Designing an antibody Fv against a DUF6876 family protein

The starting design was an antibody Fv that sat with both its heavy and light chains against the target, a DUF6876 family protein from Burkholderiaceae.

Target sequence: MQDKDTILRDLPNFTGTTHWYRIYPKVLLTDGTKYLADAADAYWLMDAVASHIMGREKVDSFAVVKLDVVGSAAVLTLDDGNGNVFASQDIPFTTFPLDEILVYCEWDGQRWTILLPSEH

Starting design: VH: EVQLVESGGGLVQPGGSLRLSCAASGFTISDHRIHWVRQAPGKGLEWVASIKEKGGSTSYADSVKGRFTISADTSKNTAYLQMNSLRAEDTAVYYCARMKLILGLRSSSGKLKDTHYWGQGTLVTVSS VL: DIQMTQSPSSLSASVGDRVTITCRASQSLLSAVAWYQQKPGKAPKLLIYSASYLQSGVPSRFSGSRSGTDFTLTISSLQPEDFATYYCQQFVYLSRTFGQGTKVEIK

Modelled complex:
Amino acid sequence: MQDKDTILRDLPNFTGTTHWYRIYPKVLLTDGTKYLADAADAYWLMDAVASHIMGREKVDSFAVVKLDVVGSAAVLTLDDGNGNVFASQDIPFTTFPLDEILVYCEWDGQRWTILLPSEH
Amino acid sequence: EVQLVESGGGLVQPGGSLRLSCAASGFTISDHRIHWVRQAPGKGLEWVASIKEKGGSTSYADSVKGRFTISADTSKNTAYLQMNSLRAEDTAVYYCARMKLILGLRSSSGKLKDTHYWGQGTLVTVSS
Amino acid sequence: DIQMTQSPSSLSASVGDRVTITCRASQSLLSAVAWYQQKPGKAPKLLIYSASYLQSGVPSRFSGSRSGTDFTLTISSLQPEDFATYYCQQFVYLSRTFGQGTKVEIK
């Protein structure tokens, strides 16, 4: 796990993606979210997001993911891109190194991609 | 060098139509979300619409839904705003912009990468 | 739509004054708020991104902060070139809604 300051310094460098990394049959990561998962030891976050988003393509093609960390606990929310929350998950304990993170999910007709806002 | 240049503004009667263009240079337009923002004379900024062609979607402000259509032509590296059923309240300077959210610290090179590029605007006047 | 309620709508101040402008979001935005300066006849200029980080080339007298859904732009010592209109903008959702603006005028 990289420290908070290293991750925060590196995240802005991901302004697009050249590779896609499949974590489930219909869920991909970008270079940026692959980096986040590796650097923050946060594949659990990508798994949690995937569990909420699979099947959602029947309703919407976009989601906003917020993780808000307070102390050792966190709240994960997903909304439809217009502020309508459709999933919420309390996380009683995490070692996630950042105080917060925002990622997007986009459906392209075949797969969901989890991406950083800077890649959008 | 990243540039956005708007064109196509002018005088049009209520109920009329107009198409604005946003020509991009220094980047590939289809890889980024492009926004239209307008400002009526003496008024504040109003977000109008956005598009990201690759893997993205379109989005519109409620004030323009059903009347305006945003599009892009990758071969010309240009975004468009088709404005139909124009009203006097659509009178504004229309800007196109590339706006990215960065969550994080300053760049390691001591350069804060420009996250925002705005055109100079094109005036649309809707008047009898 | 997410509402960004900006206050005050205008203020009068003298050179050297400390100026504070606030923006309240109707929902949690995390830190995804930007502040802009706009002078007449010009496109907006980005001042602050991610609630508190200074854009390149912006003087250090500008600062931003967040407390929950409240966001604050502060000018520590107002200069003659700072008389302008200021806007907050949310960056969370597909829309990019602005606050109503705050006009800063010479007293």

Numbering runs sequentially along each chain, and binder residues are marked heavy or light. The structures and binding effects described here, however plausible, are only predictions and were not measured.

The heavy CDR-H3 loop lay across target Leu8, Pro12, Leu102 and Ser118, while heavy Arg33 and Lys52 flanked the target's terminal His120. The light chain covered the strands bearing target Lys66, Glu100 and Tyr104. Each candidate was built from, and compared with, the incumbent, meaning the best design so far.

1. Heavy Gly56Arg, Leu101Glu and Leu103Gly together were predicted to impair binding severely. The candidate could not be placed reliably. Heavy Gly56 had grazed target Glu106, both leucines had touched target Leu102, and heavy Leu101 had also met target Pro117. Replacing nonpolar surface with a charge and a gap may have been costly, but no edit was isolated.

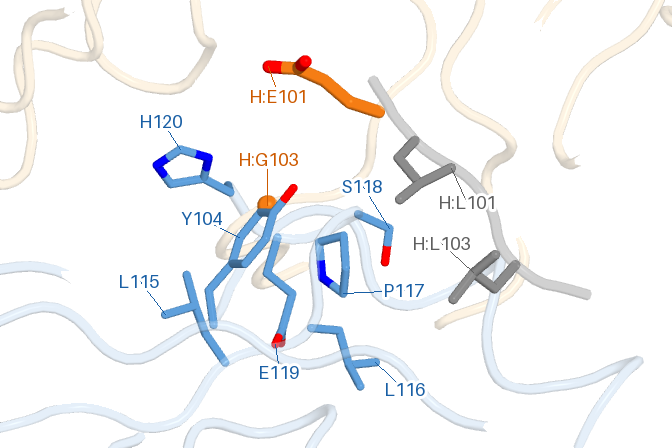
Heavy Leu103Gly and Leu101Glu are laid onto the earlier pose near target Tyr104, Pro117 and Ser118, with old side chains gray, new ones orange and target residues blue. Throughout, dashed lines are the polar contacts of just the one model drawn; a bond that most other predictions lack is treated as absent in the text.

2. With heavy Gly55Val, computed binding went up. The glycine in CDR-H2 had only brushed target Glu106, whereas valine rested against it, probably adding contact surface where glycine had no side chain to offer. This candidate became the incumbent.

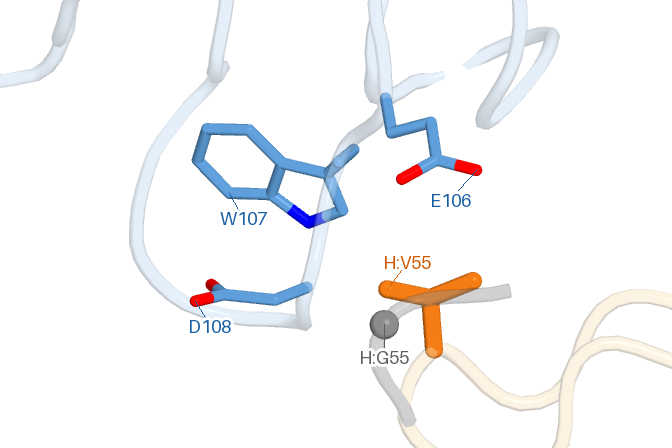
Heavy Gly55Val is shown beside target Glu106, Trp107 and Asp108.

3. Heavy His32Asp, heavy Lys100Tyr and light Val92Met gave a better predicted binder, and all were carried forward. Heavy Lys100 had touched target Ser118 and hydrogen-bonded to the backbone of target His120. The tyrosine lay against target Pro12 and Ser118 and bonded to the proline's backbone. Light Met92 reached beyond target Leu102 to Val64 and Lys66, while heavy Asp32 lost the histidine's faint contacts.

The pose also shifted, with heavy Lys52 trading its salt bridge to target Glu106 for backbone hydrogen bonds at target Thr15 and Ser118. This comparison alone could not divide the credit.

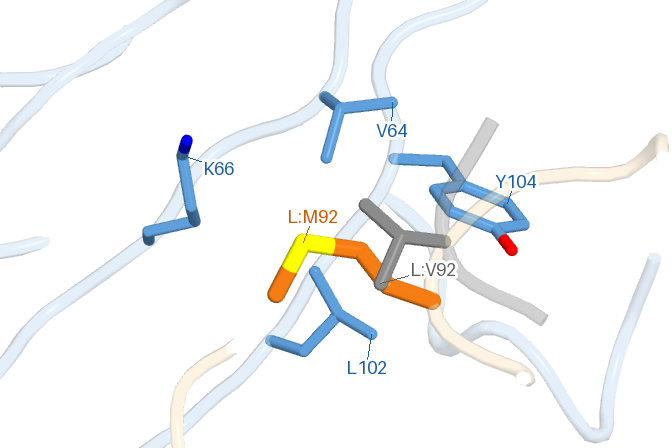
Light Val92Met is shown with target Val64, Lys66, Leu102 and Tyr104.

4. The combination of heavy Leu101Val, Gly104Phe and Leu112Pro was predicted to bind far more weakly. No dependable pose emerged. In the incumbent, neither leucine held a steady target contact and the glycine just skimmed target Leu8, so the edits may have disturbed the shape of CDR-H3.

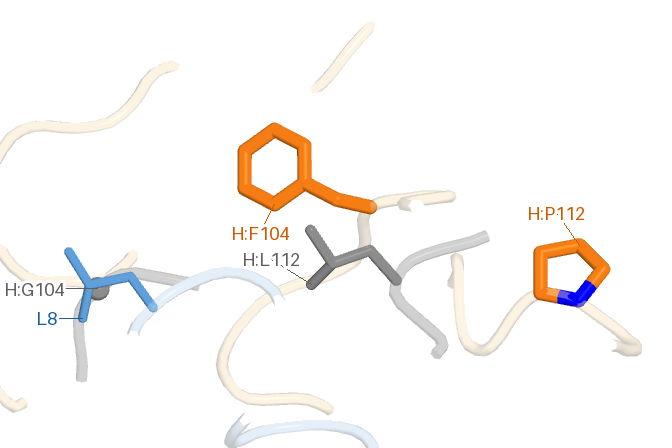
Heavy Gly104Phe and Leu112Pro are laid onto the earlier pose near target Leu8.

5. Heavy Leu101Val alone sent computed binding sharply down. Valine gained a contact with target Pro117, and heavy Leu103 gained one with target Leu102. However, heavy Tyr100 lost its hydrogen bond to target Pro12, and heavy Leu105 left that proline too. Although heavy Leu101 had no steady target contact, it may have helped position its neighbors.

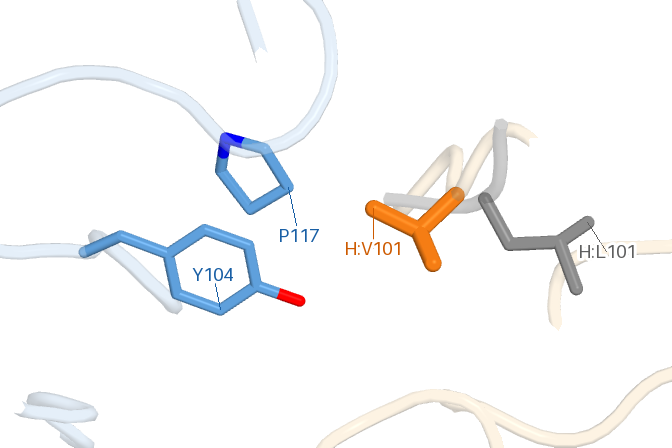
Heavy Leu101Val is shown near target Tyr104 and Pro117, with the old binder laid onto the new pose.

6. Heavy Arg33Ser made a poorer predicted binder. The CDR-H1 arginine had hydrogen-bonded to target His120, including its backbone, while serine made no lasting contact. It was probably too short to reach the end of the target chain.

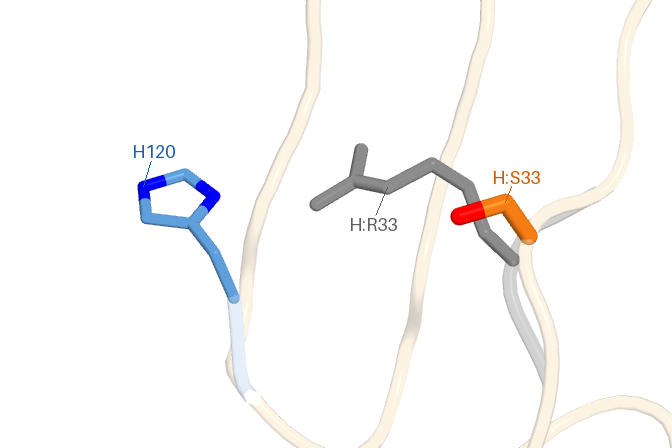
Heavy Arg33Ser is shown beside target His120.

7. The reversion heavy Tyr100Lys was predicted to destabilize the complex greatly. Lysine bonded to the backbone of target Thr15 and touched His120, giving up the tyrosine's contacts with target Pro12 and Ser118. Heavy Lys52 returned to target Glu106, and both it and heavy Arg33 lost their backbone hydrogen bonds to the target. Tyrosine therefore seemed to support the arrangement seen in candidate 3, perhaps because an aromatic ring fits well against proline.

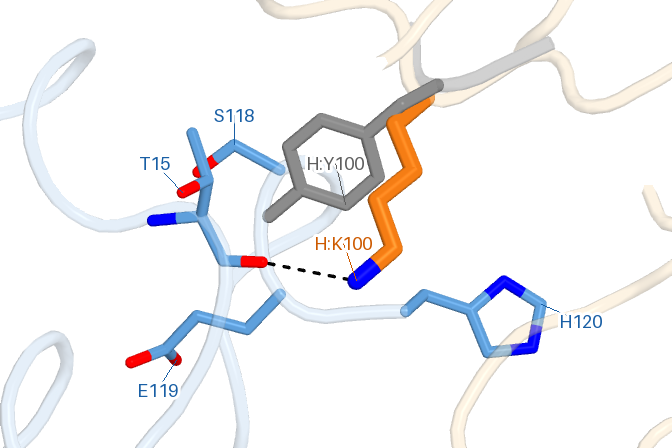
Heavy Tyr100Lys is shown near target Thr15, Ser118 and His120, with the old binder laid onto the new pose.

8. Computed binding went down steeply with heavy Lys52Asn, Arg106Tyr and Lys111Leu. The resulting placement was too uncertain to read. Heavy Lys52 had bonded to the backbone of target Thr15 and Ser118, heavy Arg106 had formed a salt bridge with target Asp5 and touched Leu8, and heavy Lys111 had leaned on target Asn13. Each edit removed a long, positively charged side chain, and any could have mattered.

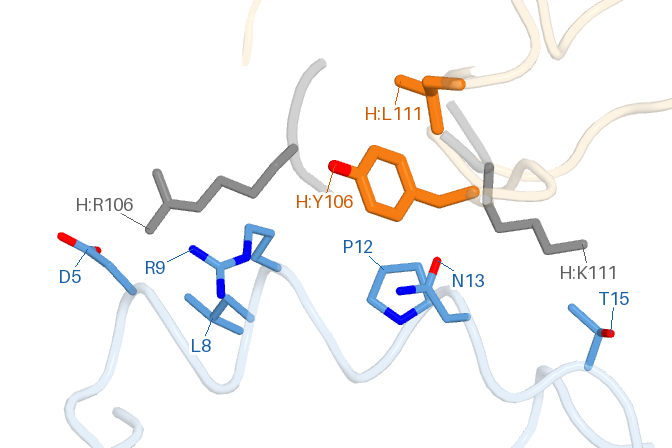
Heavy Arg106Tyr and Lys111Leu are laid onto the earlier pose near target Asp5, Leu8 and Asn13.

9. Heavy Arg106Gln with light Ser28Met and Leu30Gly yielded a much poorer predicted binder. No trustworthy pose was found. Glutamine lacks the charge that had paired with target Asp5, and glycine could not replace the leucine's cover over target Lys66, Asp68 and Glu100. Light Ser28 had bonded to target Lys66 through its backbone, which methionine could in principle retain. The individual costs remained unknown.

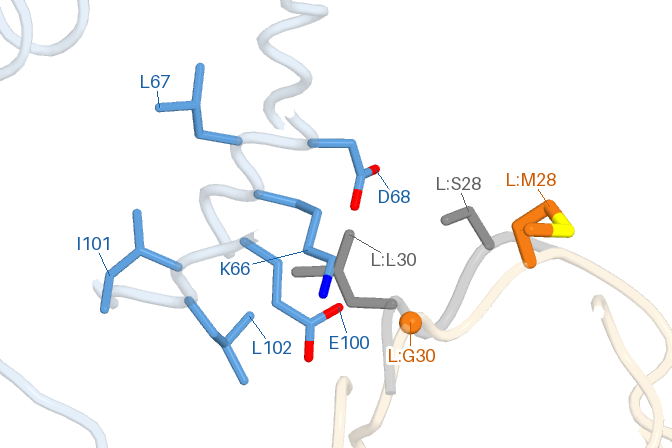
Light Leu30Gly and Ser28Met are shown near target Lys66, Asp68 and Glu100.

10. On its own, heavy Gly104Phe was predicted to impair binding heavily. The model gave no credible placement. Because the glycine had scarcely met target Leu8, the site might have looked like room to fill. More likely, the ring did not fit or the loop needed glycine's unusual backbone freedom.

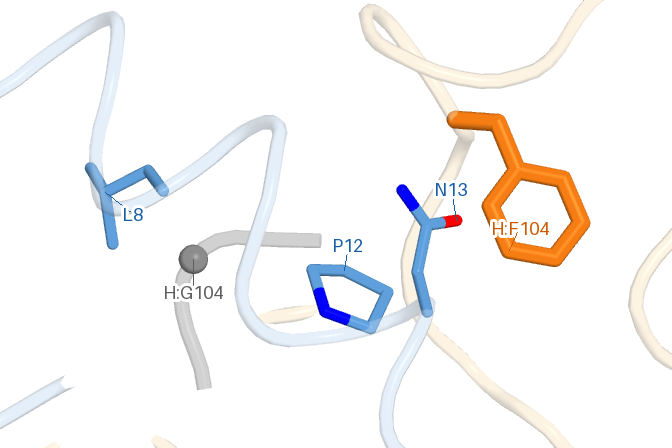
Heavy Gly104Phe is laid onto the earlier pose near target Leu8, Pro12 and Asn13.

11. Heavy Ile102Val, Leu103Ile and Gly104Ile together were predicted to bind much more weakly. The pose was again uncertain. Heavy Ile102 had rested on target Pro12, and heavy Leu103 on target Glu100 and Ile101. The stretch stayed nonpolar, so altered shape was the likelier problem, and losing heavy Gly104 may have been enough.

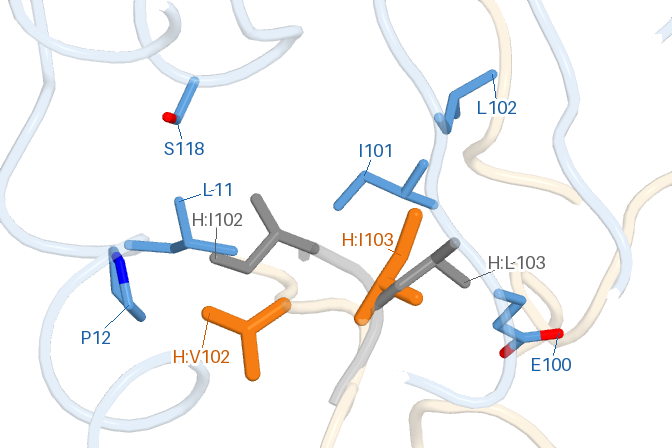
Heavy Leu103Ile and Ile102Val are laid onto the earlier pose near target Pro12, Glu100 and Ile101.

12. Heavy Ile102Leu caused a large drop in computed binding. The isoleucine had sat against target Pro12, but the leucine candidate had no reliable pose. These side chains are isomers, which suggested that the position of the branch mattered, either for fitting the proline or for shaping the loop.

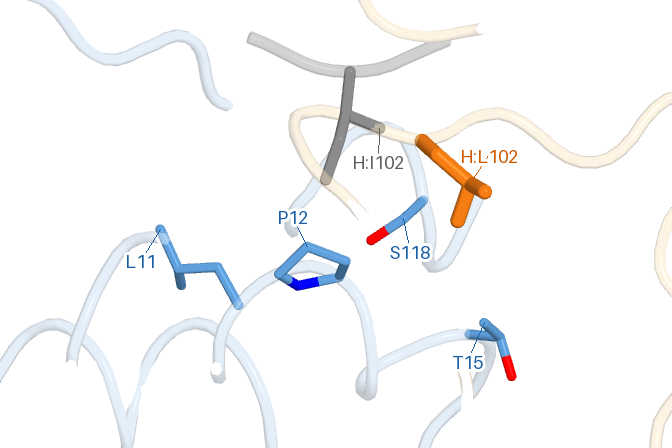
Heavy Ile102Leu is shown near target Leu11, Pro12, Thr15 and Ser118.

13. The reversion light Met92Val was predicted to improve binding, and the candidate became the incumbent. Valine gave up the contacts with target Val64 and Lys66 but kept the one with Leu102 and the backbone hydrogen bond to Tyr104. Light Tyr93 now bonded to target Lys66, light Leu30 reached target Leu102, and heavy Ile102 met target Ser118, although heavy Tyr100 and Leu103 lost some contact. The smaller side chain may have let its neighbors settle, implying that methionine had not driven the gain in candidate 3.

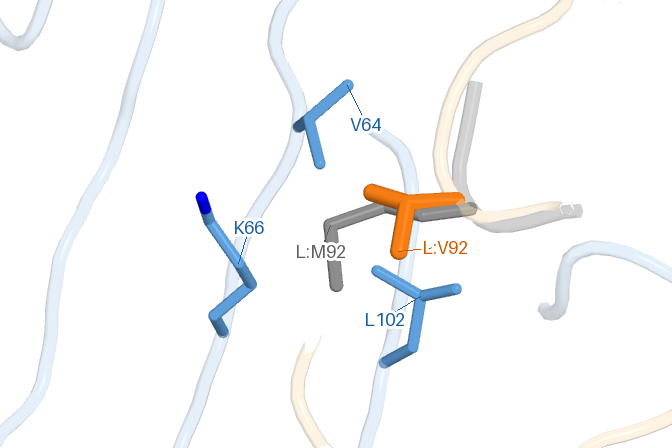
Light Met92Val is shown with target Val64, Lys66 and Leu102.

14. Heavy Arg33Val, heavy Leu103Ile and light Leu30Met were predicted to destabilize the complex severely. The candidate found no convincing placement. Valine cannot supply the arginine's hydrogen bonds to target His120. The other edits reshaped side chains resting on target Glu100, with light Leu30 also covering target Lys66, Asp68 and Leu102. Their separate effects could not be resolved.

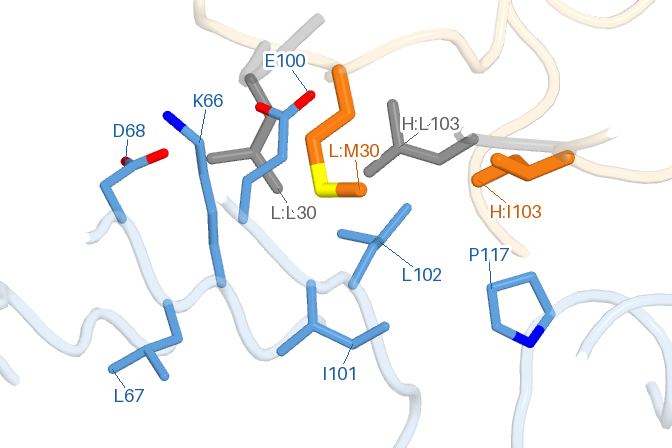
Light Leu30Met and heavy Leu103Ile are shown near target Lys66, Asp68, Glu100 and Leu102.

15. With heavy Leu103Phe, computed binding went down. Leucine had touched target Glu100, and phenylalanine spread onto target Ile101 and Leu102 as well. The broader contact did not explain the loss, though the rigid ring may have strained the loop.

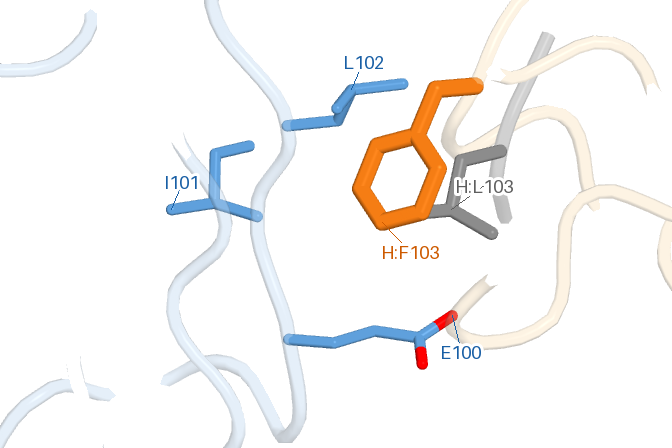
Heavy Leu103Phe is shown with target Glu100, Ile101 and Leu102.

Candidate 13 was the best design overall. It carried heavy His32Asp, Gly55Val and Lys100Tyr with the original light chain, and it was predicted, with a confidently modelled interface, to bind far more tightly than the start. Heavy His32Asp was never tested alone.

Final design: VH: EVQLVESGGGLVQPGGSLRLSCAASGFTISDDRIHWVRQAPGKGLEWVASIKEKVGSTSYADSVKGRFTISADTSKNTAYLQMNSLRAEDTAVYYCARMYLILGLRSSSGKLKDTHYWGQGTLVTVSS VL: DIQMTQSPSSLSASVGDRVTITCRASQSLLSAVAWYQQKPGKAPKLLIYSASYLQSGVPSRFSGSRSGTDFTLTISSLQPEDFATYYCQQFVYLSRTFGQGTKVEIK

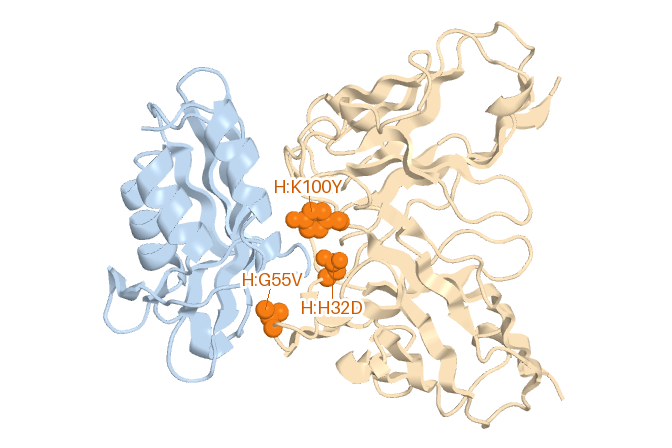
The final complex is shown with the target pale blue, the binder pale orange and side chains differing from the start as orange spheres.

For this target, the predictions favored heavy Tyr100 and Ile102 against target Pro12, and a long hydrogen-bond donor, heavy Arg33, reaching target His120. They preferred valine to glycine at heavy 55, and compact valine to methionine at light 92 beside target Leu102.

Other positions carried the modelled interface without being tested singly. Positive side chains at heavy Lys52, heavy Arg106 and light Arg66 met the target's Thr15 and Ser118 backbone, Asp5, and Asp68 and Glu100, respectively. Light Leu30, Tyr93 and Leu94 laid nonpolar and aromatic surface over the target's strands.

The predictions argued against reshaping CDR-H3, where heavy Leu101, Ile102, Leu103 and Gly104 each fared better than the replacement tried alone. Even conservative edits could be costly there, and extra contact did not ensure tighter predicted binding.